Designing a minibinder against a bacterial heme NO-binding domain

The target, a bacterial heme NO-binding domain-containing protein: MKGTITRCAKELVESQFGPEQWQAILEDAQVDEETRYRLAYPTTDIDDSMATEILRSTGTVLGLTPEQVADAFGEHWCCVYAPKIYSSIIAKFNSAKEMILGMDRIHVQMTATIRNARPPRFDYQWKDERTLIVTYKSFRGMVDIYRGLVLGVGKLFNEPLRARKLDNTQVEIVFG

The starting binder, 64 residues long: GEFEFYPHNKKEVRNIIKIAKEMGFSEKDALNFLFLLYDLFGDDVEYTDKFIRNEAKKFRKILQ

Folding the sequences together gives this model.
């Protein structure tokens, strides 16, 4: 995972809670000096476990549940952070549904020539014309963040949608 | 700029941006491409000129 996720978390915490809270989060997560240096740069590779630990410590220090942290992260990423960096990609989408489906398609397109052809990360199953079940094959930890990102996309497009975690691998999305 | 590059990969970052600009991307789209590459591939690939050009063609297609 590159530093864009942790840079987004830093931006969220500093803007809404102050820089002292960000420092407390790094202390709670026991982030060493080398890693703190790397976190200043979105173009460096940061271990997935370190990013997960920082998000968990965000909840601990700020008194938020993992779901509340994921929702706050998703909103900030979709509405503040990503428009600064990924505006050209975002501009290709005309609705929350288009973006939700299109981001996985972009991932597949960019990685299609990688060795050991891998299935797409997400499975999509329409329950009805407005209800989409998304299965994330890897981890339960990603499901909370994914749900938060889905809600954030709804806010980006100013569209009513609901997202519910069905289990550690599945999210139900109801489009308005 | 808005972004400081990690010193250990500074040359690689500059090369990715250079190639993207040579292929006709604006500075904004070249930065978008850089972040997309790192978010997708991280340390798991070697960022050779051939790899970067092939991915840039895919990215151009996505933007069209």
């Amino acid at each position: 995972m590159k530093g864009t996720i942790t840079r987004c978390a830093k931006e969220l915490v500093e803007s809404q809670f102050g820089p002292e809270q960000w420092q407390a989060i790094l202390e709670d997560a026991q982030v060493d000096e080398e890693t703190r240096y790397r976190l200043a740069y979105p173009t460096t590779d940061i271990d997935d476990s370190m990013a997960t630990e920082i998000l968990r410590s965000t909840g601990t220090v700020l008194g938020l549940t993992p779901e509340q942290v994921a929702d706050a992260f998703g909103e900030h990423w979709c509405c503040v952070y990503a428009p600064k960096i990924y505006s050209s990609i975002i501009a290709k989408f005309n609705s929350a549904k288009e973006m939700i489906l299109g981001m996985d398609r972009i991932h597949v397109q960019m990685t299609a020539t990688i060795r050991n052809a891998r299935p797409p990360r997400f499975d999509y199953q329409w329950k009805d014309e407005r209800t989409l079940i998304v299965t994330y094959k890897s981890f339960r930890g990603m499901v909370d963040i994914y749900r938060g990102l889905v809600l954030g996309v709804g806010k980006l497009f100013n569209e009513p949608l609901r997202a519910r975690k069905l289990d550690n691998t599945q999210v139900e999305i109801v489009f308005g | 700029g808005e972004f400081e590059f990690y010193p250990h990969n500074k040359k690689e970052v500059r090369n990715i941006i250079k190639i993207a600009k040579e292929m006709g991307f604006s500075e904004k789209d070249a930065l978008n491409f850089l972040f997309l590459l790192y978010d997708l591939f991280g340390d798991d690939v070697e960022y050779t000129d051939k790899f970067i050009r092939n991915e840039a063609k895919k990215f151009r297609k996505i933007l069209q």

The site on the target runs from Tyr37 to Asp45, from Ile85 to Lys92 and around Met110, and also takes in Thr4. The binder meets it with an N-terminal loop and three helices. Every structure and binding effect here is computed, and none is measured. Each variant is made from the running best and compared with it. Residues belong to the binder unless marked as the target's.

Problem. Val13 grazes target Thr43, Asp39 in helix 2 hydrogen-bonds to target Thr4 and Tyr86, and Phe51 has no steady contact. True or false: with Val13Ser, Asp39Phe and Phe51Val, predicted binding falls below that of the running best.

Solution. True, and by a wide margin. The variant cannot be placed reliably on the target. Phenylalanine cannot make aspartate's side-chain hydrogen bonds, which may matter, but the three changes are not separated.

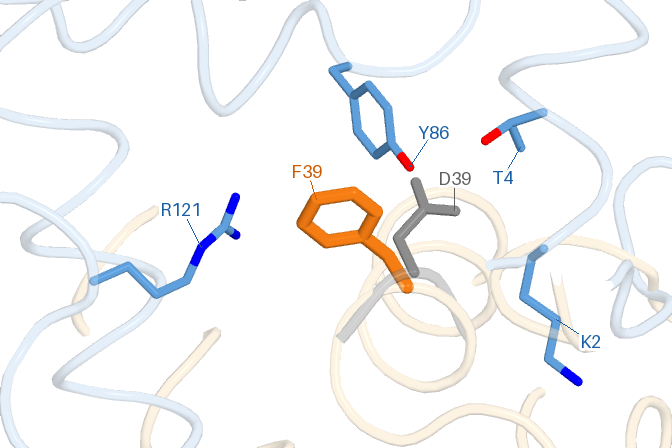
Asp39Phe, laid onto the earlier pose near target Thr4 and Tyr86, with the old side chain gray, the new one orange and target residues blue. Throughout, dashed lines are the polar contacts of just the one model drawn; the text goes by what most predictions agree on, which may be fewer bonds.

Problem. Leu63, at the end of helix 3, rests against target Ser88 and Ile89, and its backbone hydrogen-bonds to target Lys92. Explain what Leu63Gln does to predicted binding.

Solution. It impairs predicted binding severely, leaving no dependable pose. A polar amide is probably a poor replacement for leucine against the hydrocarbon of target Ile89.

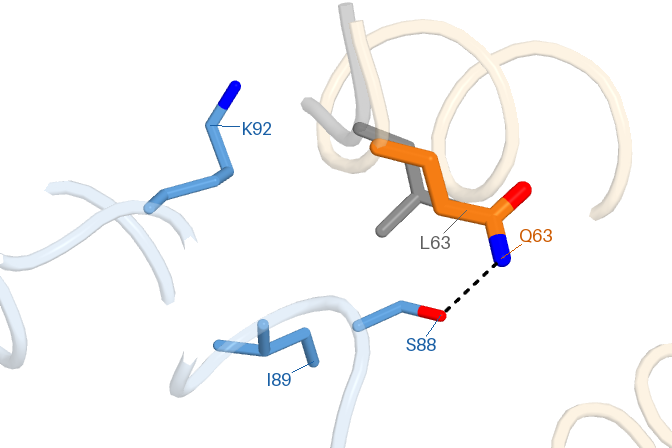
Leu63Gln beside target Ser88, Ile89 and Lys92.

Problem. Leu36 in helix 2 touches target Met110. In brief, what is the expected effect of Leu36Trp?

Solution. It is expected to diminish binding, and the binder's position becomes uncertain. Tryptophan is also hydrophobic, so its bulk is the likelier difficulty.

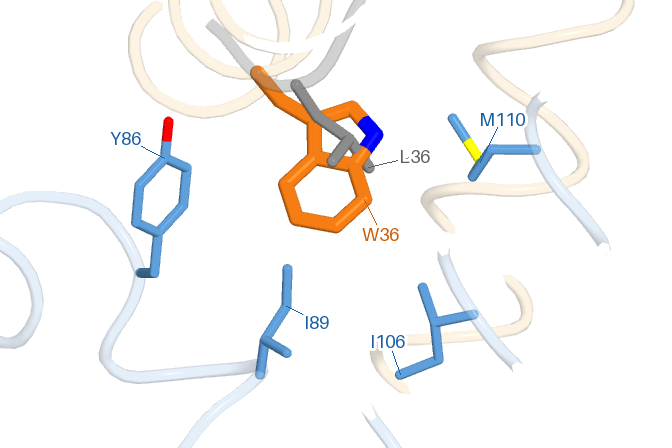
Leu36Trp with target Tyr86, Ile89, Ile106 and Met110.

Problem. Phe33 brushes target Met110, Phe41 touches target Thr111, and Ile62 lies against target Ile106, Gln109 and Met110. True or false: with Phe33His, Phe41Tyr and Ile62Gln, the binder is no longer predicted to bind as well.

Solution. True; predicted binding is much weaker, with no trustworthy pose. All three changes add polarity near a largely nonpolar patch, a plausible shared cause.

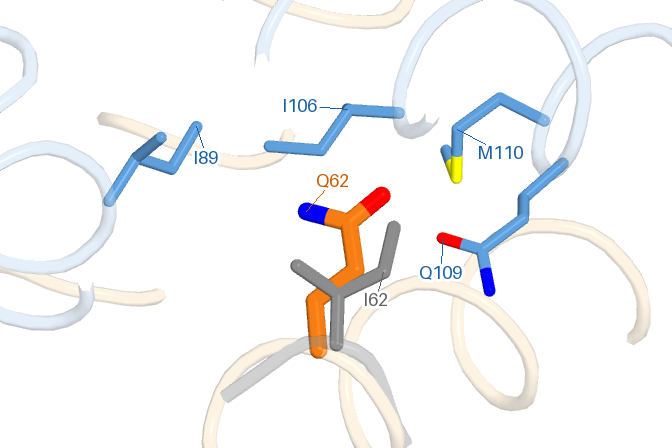
Ile62Gln, laid onto the earlier pose near target Ile106, Gln109 and Met110.

Problem. Phe5 touches target Thr43, Phe41 meets target Thr111, and Leu63 sits against target Ser88 and Ile89. Explain what Phe5His, Phe41Leu and Leu63Phe do to predicted binding.

Solution. They greatly impair it, and no reliable complex emerges. Position 63 may need leucine's shape as well as its hydrophobicity, although either ring lost at 5 or 41 could be responsible.

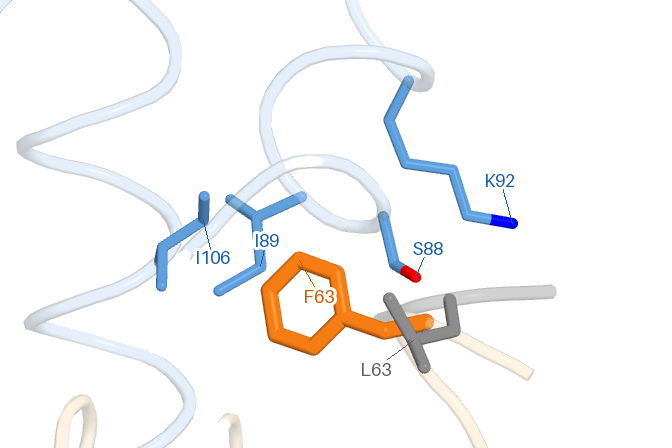
Leu63Phe with target Ser88, Ile89, Lys92 and Ile106.

Problem. Asp29 hydrogen-bonds to target Ser88, Lys58 to the backbone of target Met110, and Phe59 contacts target Ile89 and Met110. What effect is expected from Asp29Ser, Lys58Phe and Phe59Val?

Solution. They are expected to diminish binding, and the pose is left in doubt. Losing lysine's hydrogen-bond donor and shrinking a hydrophobic side chain could both contribute, as could the shorter reach of serine.

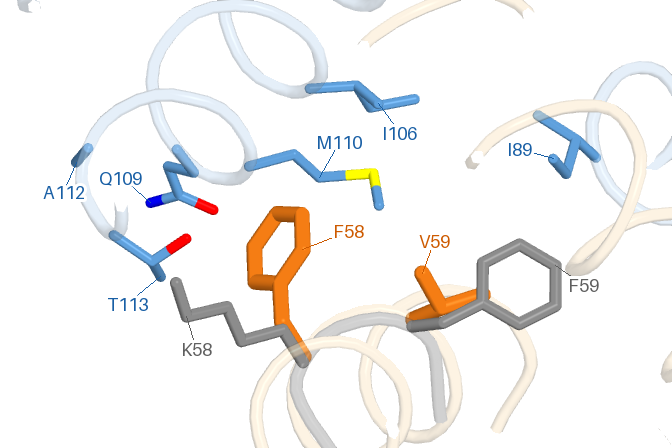
Lys58Phe and Phe59Val near target Ile89, Ile106, Gln109 and Met110.

Problem. Phe3, in the N-terminal loop, touches target Pro42 and Ile85. True or false: with Phe3Tyr, the binder is predicted to bind less well.

Solution. False; it is predicted to bind better and becomes the running best. Tyr3 keeps target Pro42, loses target Ile85 and shows no new hydrogen bond, so the contacts do not explain the gain.

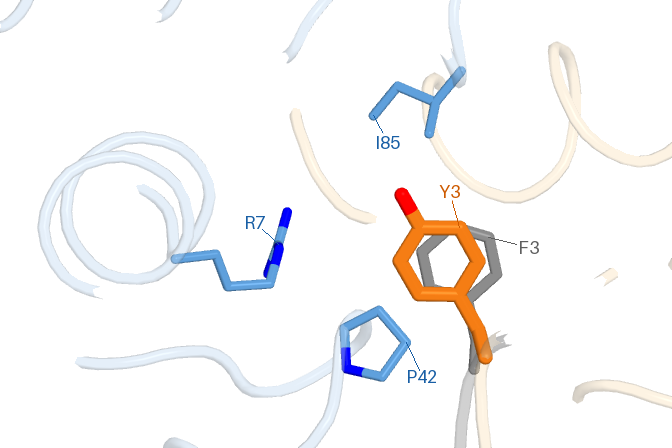
Phe3Tyr with target Arg7, Pro42 and Ile85.

Problem. Glu55 in helix 3 lies against target Met110. Explain what Glu55Gln does to predicted binding.

Solution. It enhances predicted binding and is carried forward. Gln55 keeps the contact and adds a hydrogen bond to the backbone of target Met110. An amide can donate to a backbone carbonyl where a carboxylate cannot, which is the likely advantage. Elsewhere, Asp44 gains a backbone hydrogen bond with target Asn116, and Leu40 loses touch with target Thr111.

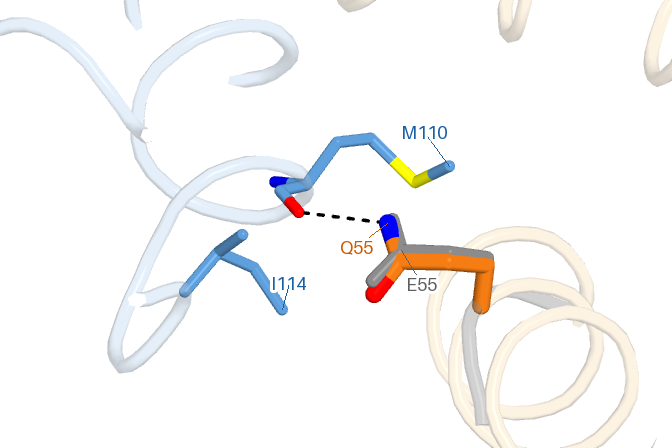
Glu55Gln with target Met110 and Ile114.

Problem. Tyr3 touches target Pro42. Tyr6 hydrogen-bonds to target Glu34 and contacts target Tyr37, Arg38, Tyr41 and Thr44, while Asn9 in helix 1 bonds to the backbone of target Thr43. What is the expected effect of Tyr3Phe, Tyr6Asp and Asn9Gln?

Solution. They are expected to enhance binding, and all three enter the running best, undoing the earlier change at position 3. Phe3 regains target Ile85. Asp6 gives up target Glu34 and Arg38 but hydrogen-bonds to target Tyr37, as His8 now does too. The longer Gln9 bonds to both backbone and side chain of target Thr43 and touches target Thr44. This polar network may explain the gain, but no single change can be credited.

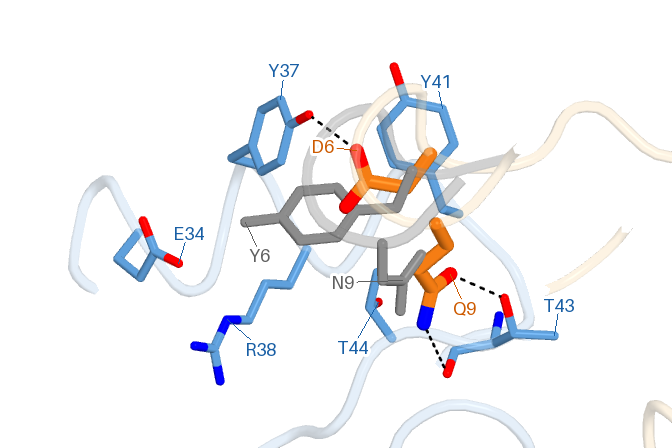
Tyr6Asp and Asn9Gln with target Glu34, Tyr37, Arg38, Tyr41, Thr43 and Thr44.

Problem. Gln9 hydrogen-bonds to target Thr43, which Tyr38 also touches. Phe35 in helix 2 lies among target Pro42, Thr43, Ile85 and Tyr86. True or false: with Gln9Arg, Phe35Gln and Tyr38His, predicted binding falls below that of the running best.

Solution. True, it falls far below. Arg9 keeps only the bond to the backbone of target Thr43, and His38 still touches that residue. Gln35 bonds to the backbone of target Pro42 but loses close packing there and at target Thr43, while Asp6 parts from target Tyr37. The new bond probably cannot repay the lost ring and thinner network.

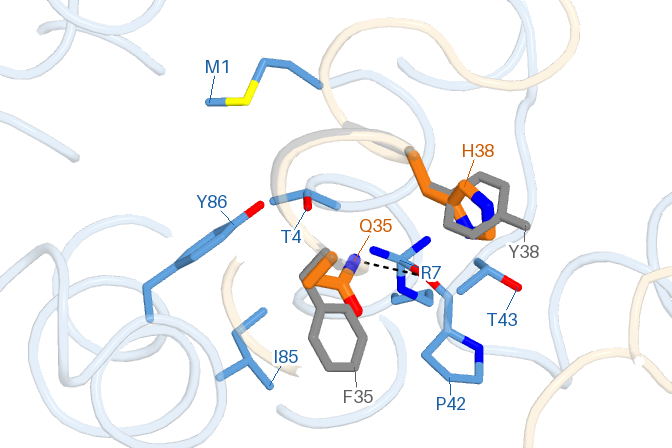
Phe35Gln and Tyr38His near target Pro42, Thr43, Ile85 and Tyr86.

Problem. Asp29 hydrogen-bonds to target Ser88, Phe59 contacts target Ile89 and Met110, and Ile62 contacts target Ile106, Gln109 and Met110. Explain what Asp29Asn, Phe59Met and Ile62Met do to predicted binding.

Solution. They sharply impair it, although each new residue keeps its predecessor's partners. Asp44 gains a salt bridge with target Lys2, while Asp6 loses target Tyr37 and Thr44. Flexible methionines may fit less snugly, but the contacts leave the cause open.

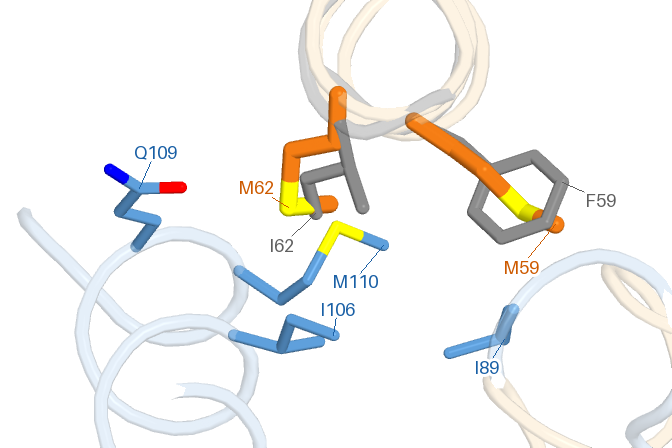
Phe59Met and Ile62Met with target Ile89, Ile106, Gln109 and Met110.

Problem. Glu4, in the N-terminal loop, only skims target Tyr41 and Pro42. In brief, what effect is expected from Glu4Thr?

Solution. It is expected to have essentially no effect, and it is not kept. Thr4 of the binder is just as peripheral, so this side chain probably contributes little. Leu40 loses its contact with target Thr111 at no evident cost.

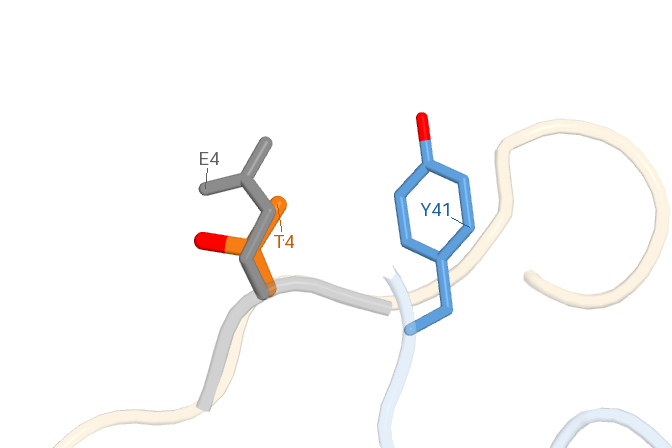
Glu4Thr beside target Tyr41.

Problem. Asp44, in the loop after helix 2, sits near the like charge of target Asp45 and makes a backbone hydrogen bond with target Asn116. True or false: with Asp44Asn, the binder is no longer predicted to bind as well.

Solution. False; it is predicted to bind about as well, and the running best stands. Asn44 keeps the backbone bond and removes the charge pairing, suggesting that this repulsion costs little.

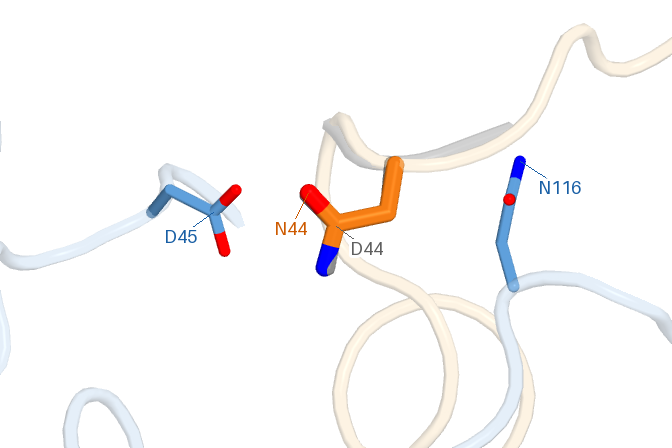
Asp44Asn with target Asp45 and Asn116.

Problem. Pro7 touches target Tyr41, Tyr38 touches target Thr43, and Asp39 now hydrogen-bonds to target Met1 and Tyr86. Explain what Pro7Val, Tyr38Thr and Asp39Val do to predicted binding.

Solution. They impair it heavily, and the binder cannot be positioned with confidence. As with Asp39Phe, a nonpolar residue displaces a hydrogen-bonding one. That suggests Asp39 matters, though it never changes alone.

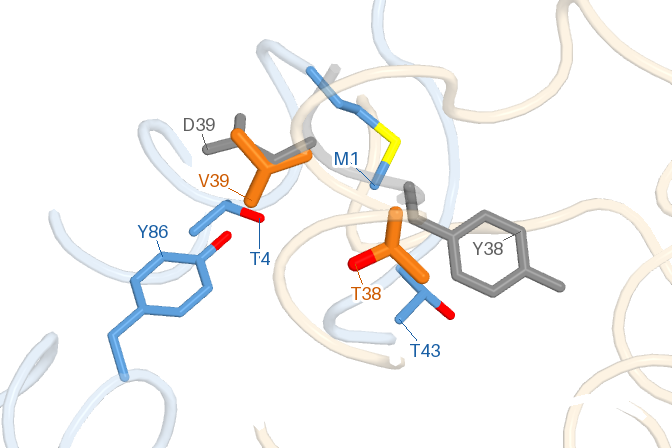
Asp39Val and Tyr38Thr, laid onto the earlier pose near target Met1, Thr4, Thr43 and Tyr86.

Problem. Asn32 in helix 2 hydrogen-bonds to the backbone of target Ile85, Ser87, Ser88 and Ile89. What is the expected effect of Asn32Leu?

Solution. It is expected to diminish binding greatly. Leu32 touches target Ile85, Tyr86 and Ile89 but makes none of those bonds. Lys28 gains a bond to target Ser87, and Asp6 loses target Tyr37 and Thr44. Leucine is close to asparagine in size, so the likely cost is covering polar backbone groups without offering them a partner.

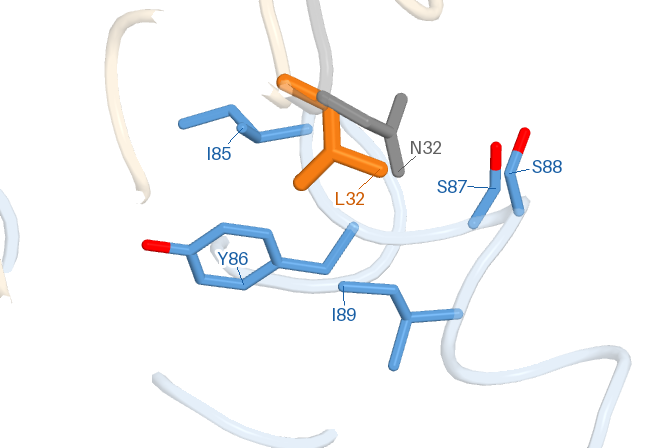
Asn32Leu with target Ile85, Tyr86, Ser87, Ser88 and Ile89.

Problem. Phe59 in helix 3 rests against target Ile89 and Met110. True or false: with Phe59Tyr, the binder is predicted to bind less well.

Solution. True, predicted binding weakens. Tyr59 keeps both partners, but its hydroxyl makes no hydrogen bond to the target, and Asn32 loses its packing against target Ser88. An unpaired polar group is probably unwelcome here.

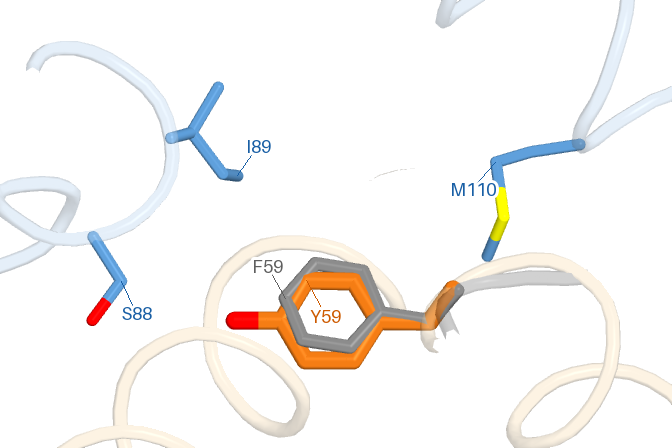
Phe59Tyr with target Ser88, Ile89 and Met110.

The best design overall carries Tyr6Asp, Asn9Gln and Glu55Gln. It is predicted to bind far better than the start, with a confidently modelled interface.

Its sequence: GEFEFDPHQKKEVRNIIKIAKEMGFSEKDALNFLFLLYDLFGDDVEYTDKFIRNQAKKFRKILQ

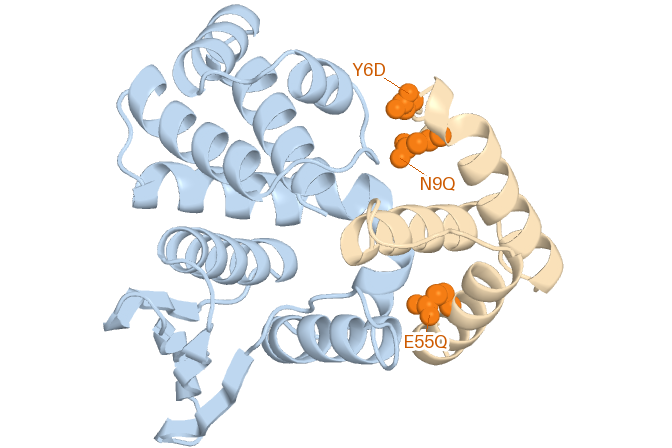
The final complex, with the target pale blue, the binder pale orange and side chains that differ from the start as orange spheres.

The predictions favor a binder that covers the target's nonpolar patch at Ile89, Ile106 and Met110 with well-fitted hydrophobic side chains: Leu36, Phe59, Ile62 and Leu63. Single changes argue against extra bulk at 36 and added polarity at 59 or 63. Grouped changes suggest, less firmly, keeping Ile62 and the ring of Phe35 against target Pro42, Ile85 and Tyr86.

Around that patch, the predictions favor matched hydrogen bonds: Asn32 for the target backbone between Ile85 and Ile89, and Gln55 for the backbone of target Met110. Asp6 at target Tyr37, Gln9 at target Thr43 and Asp39 at target Met1 and Tyr86 are supported only in combination. Positions 4 and 44 tolerate the polar replacements tried, and position 3 accepts either phenylalanine or tyrosine. The clearest things to avoid are a hydrocarbon where the target offers polar backbone, and a polar group where it offers hydrocarbon.